The target is the tRNA threonylcarbamoyladenosine biosynthesis protein TsaE from Gammaproteobacteria.

Target sequence: MQKVSFKIEGEAKTVKLGALLSKLCVPLCKELKRSILINLEGDLGAGKTTFSKGFIRACGYDDLVRSPTYTLVEPYEFSDFSVYHFDLYRLVDPEELEYMGIRDYFEKTSVCLIEWPDKAEGLIPEADVIVHFIYSEQKRDVVIESKLLEQSSLEQISEQINK

Starting minibinder sequence: GVAALARAVARFQREGATDAEIYALLERIYLEIKALFEEKRRYDREGSTDAARFNRIRSELKALKGMVETLQAMLREQRRRRQ

Co-folded model of the target and the binder:
Amino acid sequence: MQKVSFKIEGEAKTVKLGALLSKLCVPLCKELKRSILINLEGDLGAGKTTFSKGFIRACGYDDLVRSPTYTLVEPYEFSDFSVYHFDLYRLVDPEELEYMGIRDYFEKTSVCLIEWPDKAEGLIPEADVIVHFIYSEQKRDVVIESKLLEQSSLEQISEQINK
Amino acid sequence: GVAALARAVARFQREGATDAEIYALLERIYLEIKALFEEKRRYDREGSTDAARFNRIRSELKALKGMVETLQAMLREQRRRRQ
């Protein structure tokens, strides 16, 4: 398990963090020809959606990025990969995921950005990357964990994020 | 309703649909699944023994699941043709 920690402040840094992760994960999902799952953990307002918008826009999406809180999933299709943004905050019963065909999203060349992953109660695969947003003394601590991403790549994010 | 969604899926199968149109219909189907799960939760909390209501919820959920599977298969086929 590779890990990096750092502090950020403000929306712009959270957007940038999303963009930095997309530059690592999108090429990797294409190379591996499989889904890469990124769990986004933290309280309401911690930066999960802002991160997701930064990620999606860095892929070249030029339109309004909608929050999928009510619809549970919002797809973003690109020529040779997809991004699927999940927000499970309002999931009533995890079995809903079975009726929605959730597993199909994880079987594509894609990156899945998953807010509130614990609501799925084990019905989604283990994450390849976990991004924790933690409030600390008026700033936001970020912890990134991954068995997939190399330590040098994680350290480069840490070095670049506050420049 | 469920019947209107089923007719839309059948039309997409006959006439084709873009990825965007398929995703828009999936969104409507997901909202209906969510509504039925909320109704099922109320049914259970009320301690209801209304068999007709229970059977309708189950039947509609099964139909919606089939529609999702159909639309997802269409998306996979459309992606395959583009590669």
């Amino acid at each position: 398990m590779q890990k990096v920690s750092f502090k950020i402040e403000g929306e712009a840094k959270t957007v940038k963090l999303g963009a930095l992760l997309s530059k690592l994960c999108v090429p990797l999902c294409k190379e591996l020809k499989r889904s890469i799952l990124i769990n986004l953990e933290g309280d309401l307002g911690a930066g999960k959606t802002t991160f997701s918008k930064g990620f999606i826009r860095a892929c070249g999406y030029d339109d309004l990025v909608r929050s999928p809180t009510y619809t549970l999933v919002e797809p973003y299709e690109f020529s040779d990969f997809s991004v699927y943004h999940f927000d499970l905050y309002r999931l009533v019963d995890p079995e809903e995921l079975e009726y929605m065909g959730i597993r199909d999203y994880f079987e594509k060349t894609s990156v899945c950005l998953i807010e509130w992953p614990d609501k799925a109660e084990g019905l989604i695969p283990e994450a390849d990357v976990i991004v924790h947003f933690i409030y600390s003394e008026q700033k936001r601590d970020v912890v990134i964990e991954s068995k997939l991403l190399e330590q040098s790549s994680l350290e480069q994010i840490s070095e670049q994020i506050n420049k | 309703g469920v019947a209107a969604l089923a007719r839309a899926v059948a039309r997409f199968q006959r006439e084709g649909a873009t990825d965007a149109e398929i995703y828009a219909l999936l969104e409507r189907i997901y909202l209906e699944i969510k509504a039925l799960f909320e109704e099922k939760r109320r049914y259970d909390r009320e301690g209801s023994t209304d068999a007709a209501r229970f059977n309708r919820i189950r039947s509609e959920l099964k139909a919606l699941k089939g529609m999702v599977e159909t639309l997802q298969a269409m998306l996979r086929e459309q992606r395959r043709r583009r590669q």

All structures and binding effects described here were computed, and none was measured.

The sequence containing Y23N+K34S was predicted to bind more loosely than the starting design, which remained the incumbent, the best design so far. On binder helix 2, N23 kept tyrosine's contact with target P75 but lost its hydrogen bond to target E77. S34 bonded to target E96, whereas lysine had reached the backbone of target R90. Either shortened side chain could have caused the loss.

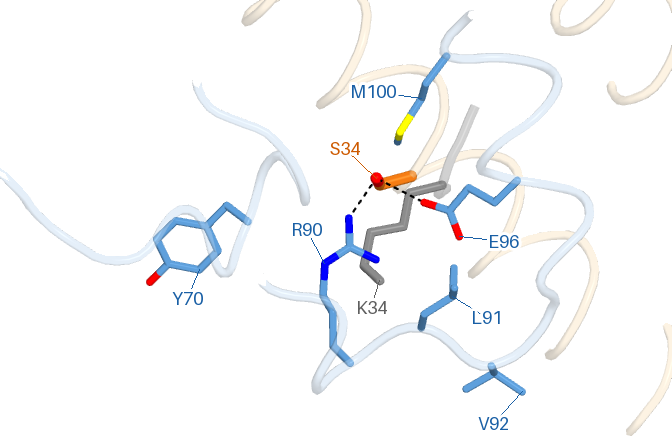
K34S near target R90 and E96, with the old side chain gray, the new one orange and target residues blue. Each close-up shows one of several predicted models, with close polar atoms joined by dashes; some don't hold up in repeat predictions, and the text doesn't count them.

For the Y23A+Q72Y mutant, the computed verdict was a greatly impaired binder. No reliable complex emerged. Alanine could not reproduce the hydrogen bond from binder Y23 to target E77, and a bulky ring may have fitted poorly where Q72, on binder helix 3, had bonded to the backbone of target G101.

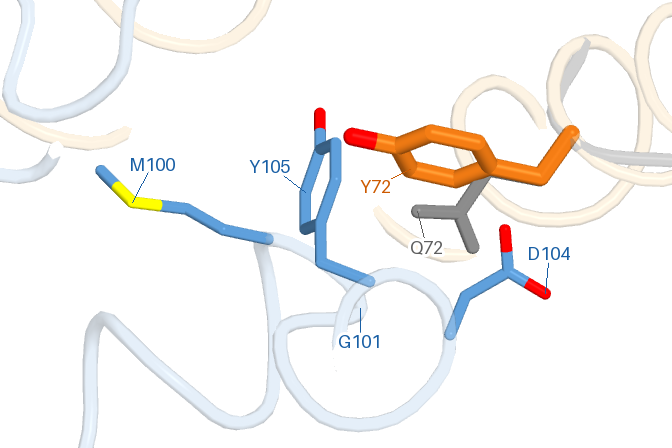
Q72Y laid onto the incumbent's pose near target G101 and D104.

Per the model, L61V+R79Y probably impaired recognition of the target severely. The mutant's placement was uncertain. On binder helix 3, L61 had rested against target Y99, while R79 had formed a salt bridge with target E77 and a hydrogen bond with target S82. Valine's shorter reach or the missing charge may have been responsible.

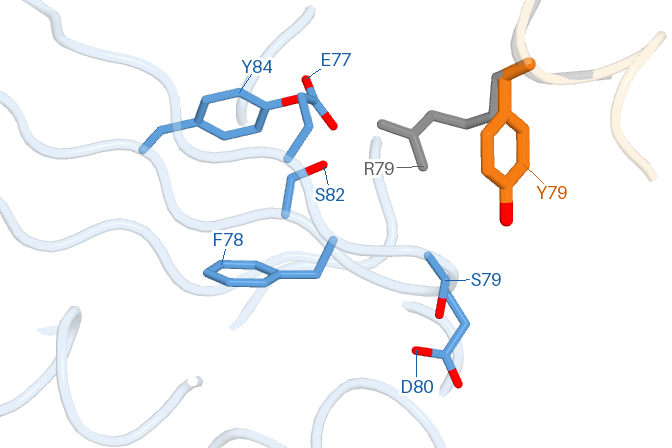
R79Y superimposed on the incumbent's pose beside target E77 and S82.

K34D+F37H was predicted to give a far poorer binder than the incumbent. It had no dependable docking. Binder F37 had lain against target D93, E95, E96 and Y99, so the edits put a more polar ring and a nearby negative charge opposite an acidic patch, plausibly causing repulsion.

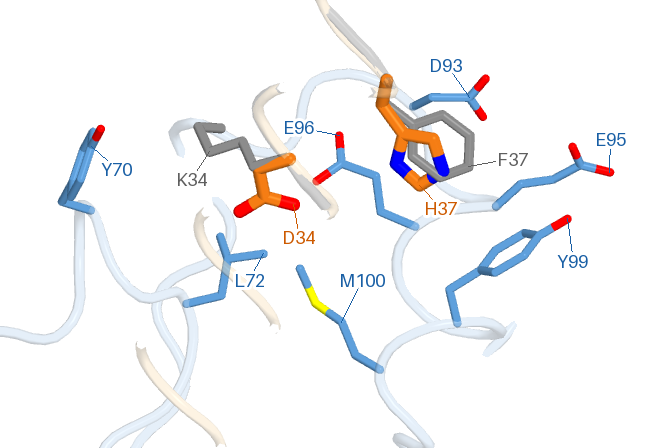
K34D+F37H overlaid on the incumbent's pose near target D93, E95, E96 and Y99.

Compared with the incumbent, the binder carrying Y30F+I33A showed a large loss of predicted affinity. Its binding mode was unresolved. Phenylalanine lacked the hydroxyl through which binder Y30 had bonded to the target's Y105 and M100 backbone, and alanine offered less surface than isoleucine to target Y99 and M100. The two effects could not be separated.

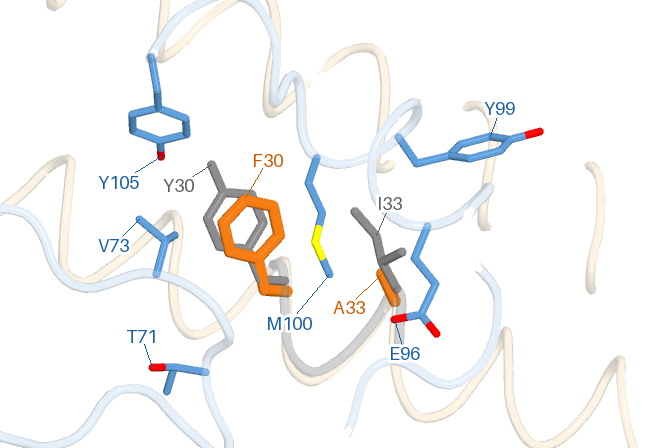
Y30F+I33A laid onto the incumbent's pose beside target Y99, M100 and Y105.

The sequence containing Y23R+F37M bound far more loosely in the model. Binder R23 exchanged target P75 and E77 for a salt bridge with target E74 and a hydrogen bond with target Y61, while M37 lacked phenylalanine's contact with target E95. The binder shifted, and its Y30 lost the hydrogen bonds to target M100 and Y105. The new contacts apparently could not compensate.

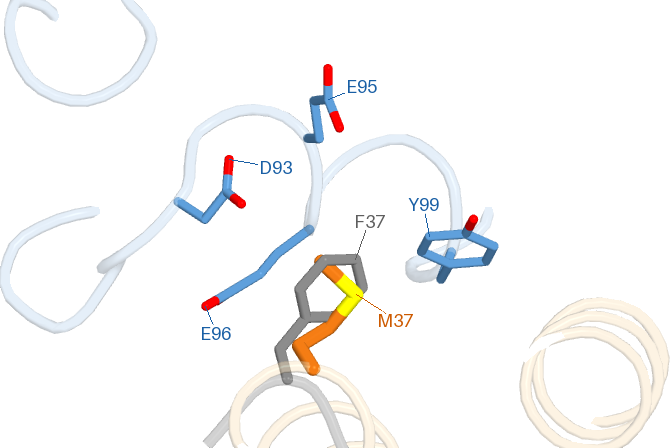
F37M among target D93, E95, E96 and Y99.

The predicted verdict on I33K+L61R was a severely impaired binder. No convincing arrangement was found. Both original side chains had touched target Y99, and binder I33 also met target M100, suggesting that this hydrophobic patch tolerated charges poorly despite the acidic residues nearby.

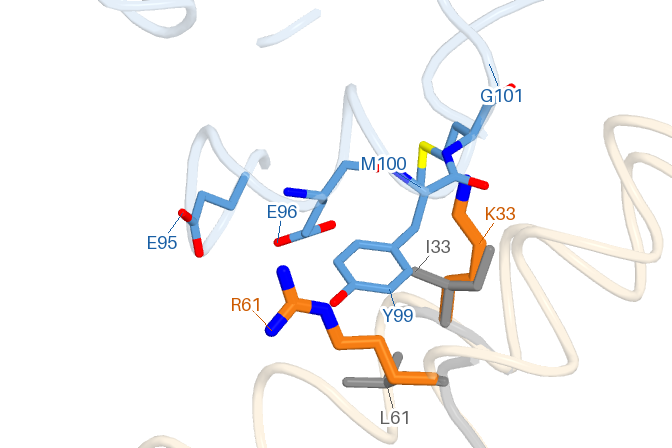
I33K+L61R overlaid on the incumbent's pose near target Y99 and M100.

According to the model, Y30F+L61F probably weakened recognition greatly. The new contacts could not be assigned reliably. Binder position 30 again lost its hydroxyl, making the bonds to target M100 and Y105 a recurring suspect, although binder F61 might also have crowded target Y99.

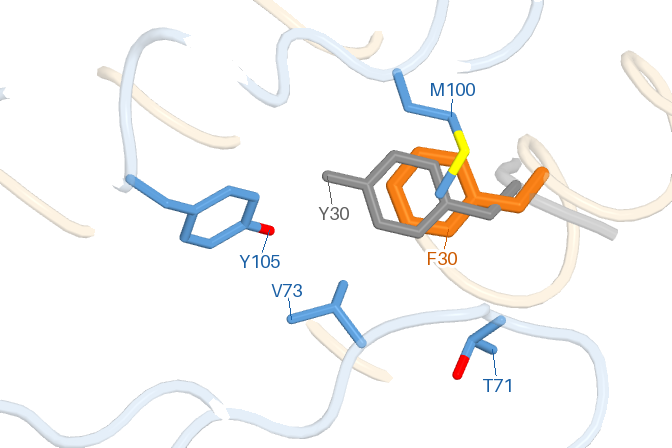
Y30F beside target V73, M100 and Y105.

With Y23N+Q72H, the binder was expected to be poorer than the incumbent. Binder N23 again touched target P75 without bonding to target E77. Binder H72 bonded to the backbone of target M100 instead of G101 and lay against target D104 and Y105. The missing E77 bond was a plausible cause, but neither edit was tested alone.

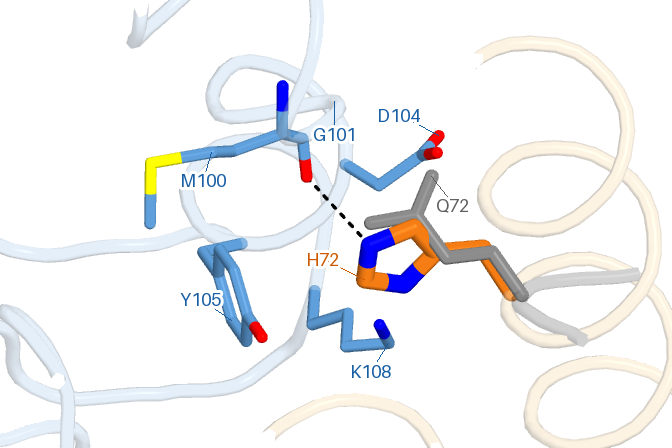
Q72H near target M100, G101, D104 and Y105.

Relative to the incumbent, the E27M+Y30K mutant showed a steep fall in computed affinity. Binder M27 gave up glutamate's salt bridge with target R66 and only grazed target T71. Binder K30 still bonded to target Y105, but lost the contact with target V73 and the bond to the target's M100 backbone. Binder K34 also released the backbone of target R90. A flexible lysine seemed a poor substitute for tyrosine's ring and hydroxyl.

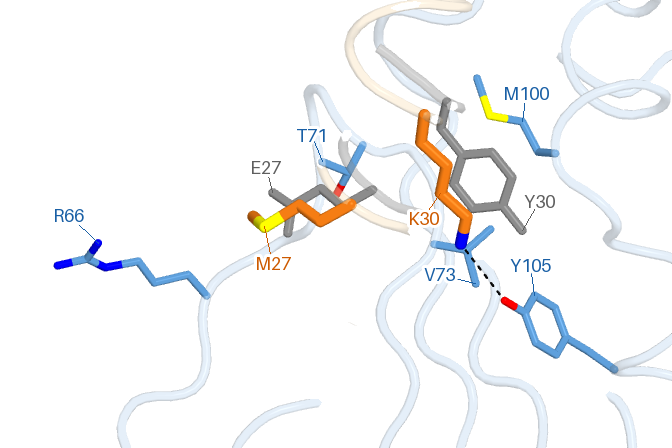
E27M+Y30K near target R66, T71, V73, M100 and Y105.

The sequence containing K34E+Q72H was predicted to bind much more loosely. It settled into no clear position. Q72H had appeared in a milder loss earlier, which cast some suspicion on binder E34: it could not donate lysine's hydrogen bond to the backbone of target R90, and it may have repelled target E96.

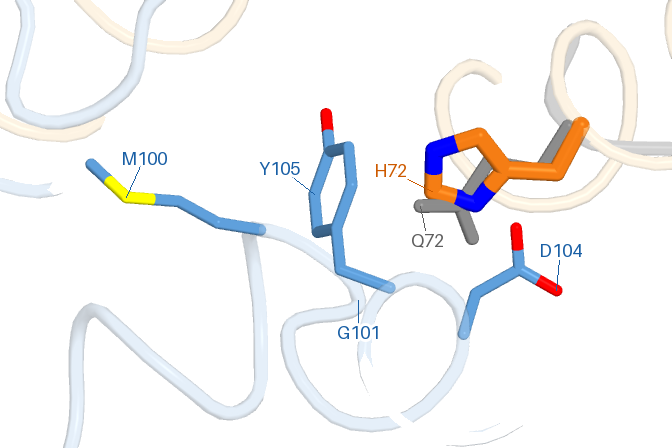
Q72H superimposed on the incumbent's pose near target G101 and D104.

For E27M+I29V, the computed verdict was an improved binder, and both edits were carried forward in the new incumbent. Binder M27 surrendered the salt bridge with target R66 but nestled against target T71 and V73, while binder K34 gained packing against target R90. Nonpolar contact may have suited this spot better than an ion pair, which suggested that Y30K had driven the earlier E27M+Y30K loss. Binder position 29 had no consistent target contact before or after, so any contribution from I29V went unexplained.

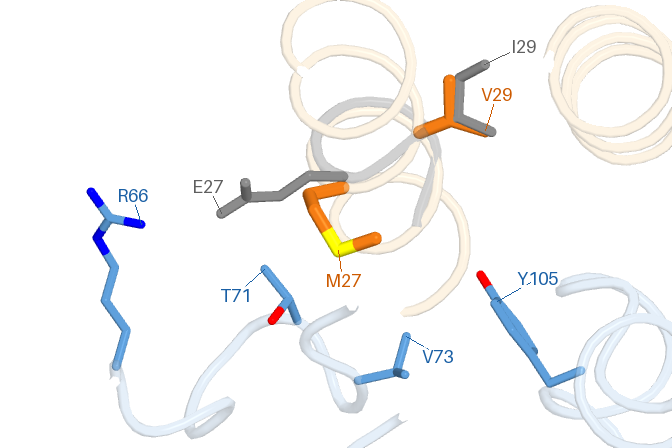
E27M+I29V shown with target R66, T71 and V73.

Per the model, Y23L+K65I probably left recognition far weaker than the new incumbent's. No trustworthy complex was obtained. Leucine could not hydrogen-bond to target E77, and branched isoleucine may have lain less comfortably against target Y99 than the long chain of binder K65.

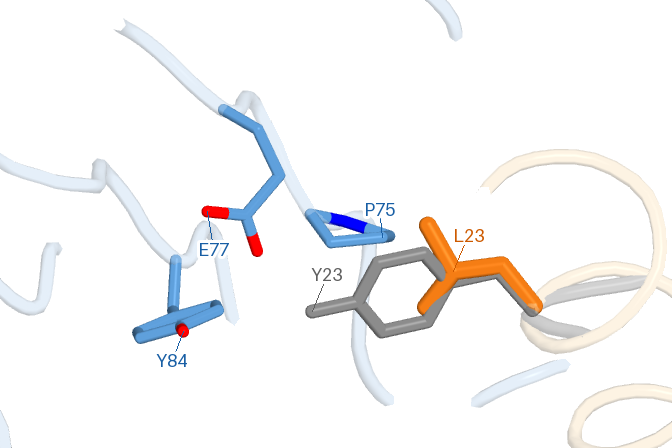
Y23L laid onto the incumbent's pose beside target P75 and E77.

F37Y+E38F was expected to make a much poorer binder than the incumbent. Its docking remained uncertain. The edits added a hydroxyl to the ring facing target D93, E95, E96 and Y99, and enlarged the side chain touching target V92. Crowding was one possible explanation.

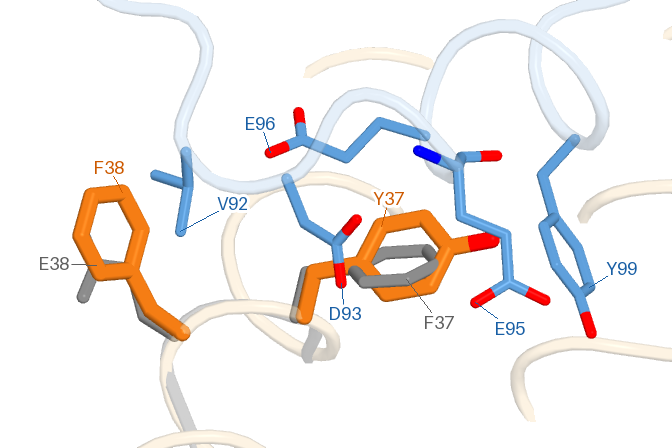
F37Y+E38F overlaid on the incumbent's pose near target V92, D93, E96 and Y99.

Against the incumbent, the binder carrying F37Q+R76Y showed a large loss of modelled affinity. It could not be placed reliably. The edits removed both the ring that had met target Y99 and the salt bridge from binder R76 to target D104, and either could have mattered.

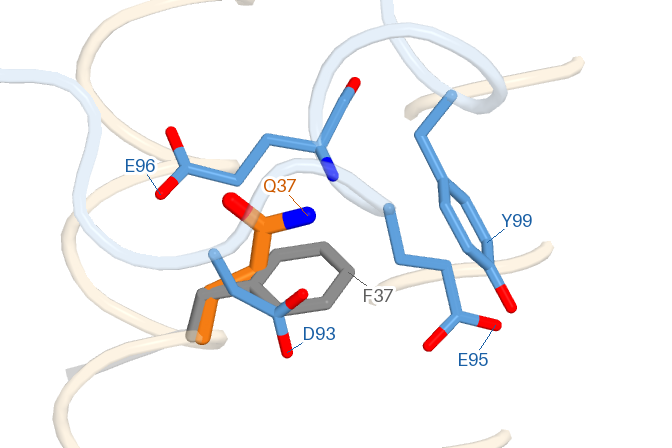
F37Q superimposed on the incumbent's pose among target D93, E95, E96 and Y99.

The sequence containing Q72R+R76Y was predicted to bind far more loosely. No well-defined interface emerged. Arginine at binder position 72 apparently could not make up for the lost salt bridge to target D104, and may itself have cost glutamine's bond to the backbone of target G101.

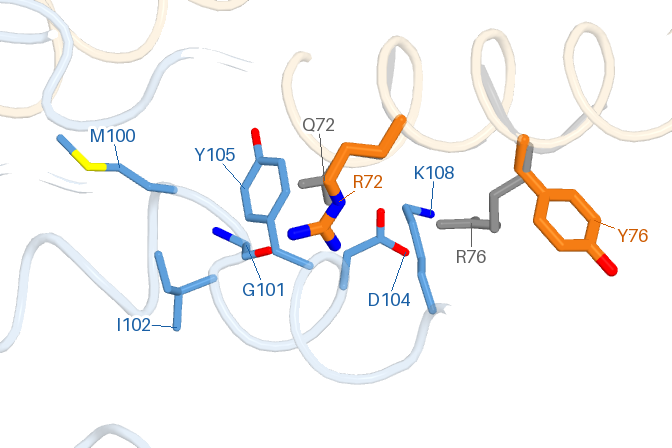
Q72R+R76Y laid onto the incumbent's pose near target G101, D104 and K108.

For Y23N+K34S, now added to E27M+I29V, the computed verdict was a greatly improved binder, which became the incumbent. This time binder N23 kept both the contact with target P75 and the hydrogen bond to target E77. Binder S34 gave up lysine's packing against target R90 and V92 but hydrogen-bonded to R90. The binder's M27 gained contact with target P75 and its Y30 with target T71, while its R79 no longer sat near the like charge of target K108. The same pair had lowered predicted binding in the starting design, so its value depended on the background. Perhaps the smaller side chains let helix 2 settle better once M27 was present.

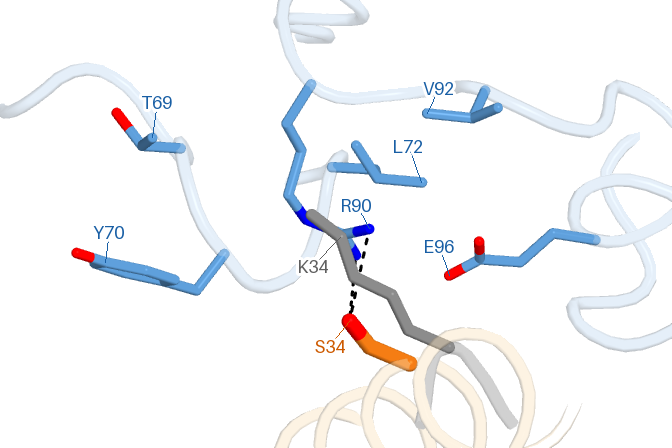
K34S near target Y70, R90, V92 and E96.

The best design overall carried Y23N+E27M+I29V+K34S and was predicted to bind far better than the start, with a confidently modelled interface.

Final sequence: GVAALARAVARFQREGATDAEINALLMRVYLEISALFEEKRRYDREGSTDAARFNRIRSELKALKGMVETLQAMLREQRRRRQ

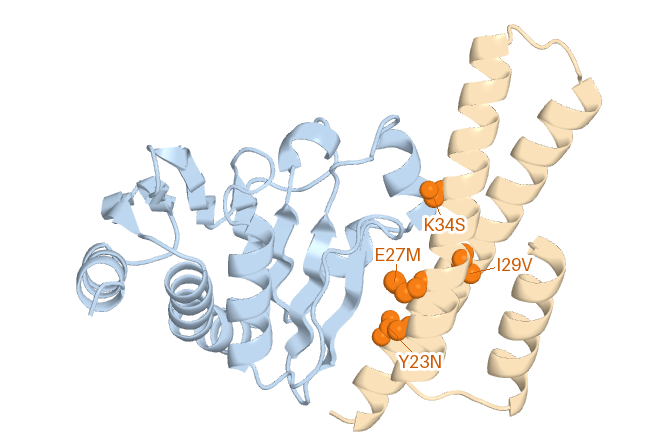
The final complex, with the target pale blue, the binder pale orange and the side chains at Y23N, E27M, I29V and K34S as orange spheres.

The predictions favored a binder that covered target Y99 and M100 and surrounded them with well-placed polar contacts. On binder helix 2, that meant tyrosine at 30 to bond to the target's Y105 and M100 backbone, aliphatic residues at 31 and 33 against target Y70 and Y99 respectively, and phenylalanine at 37 against target D93, E95, E96 and Y99. On binder helix 3, L61, K65 and V68 supplied nonpolar surface, Q72 bonded to the target backbone, and R76 and R79 paired with target D104 and E77.

Methionine at binder position 27, facing target T71 and P75, was favored together with V29. Small neutral hydrogen-bonding residues at 23 and 34, reaching target E77 and R90, were favored only in that background. Although edits always came in pairs and individual blame remained an inference, the predictions argued against removing the binder's Y30 hydroxyl, charging positions 33 and 61, placing an acid at 34, replacing F37, or giving up the arginines at 76 and 79.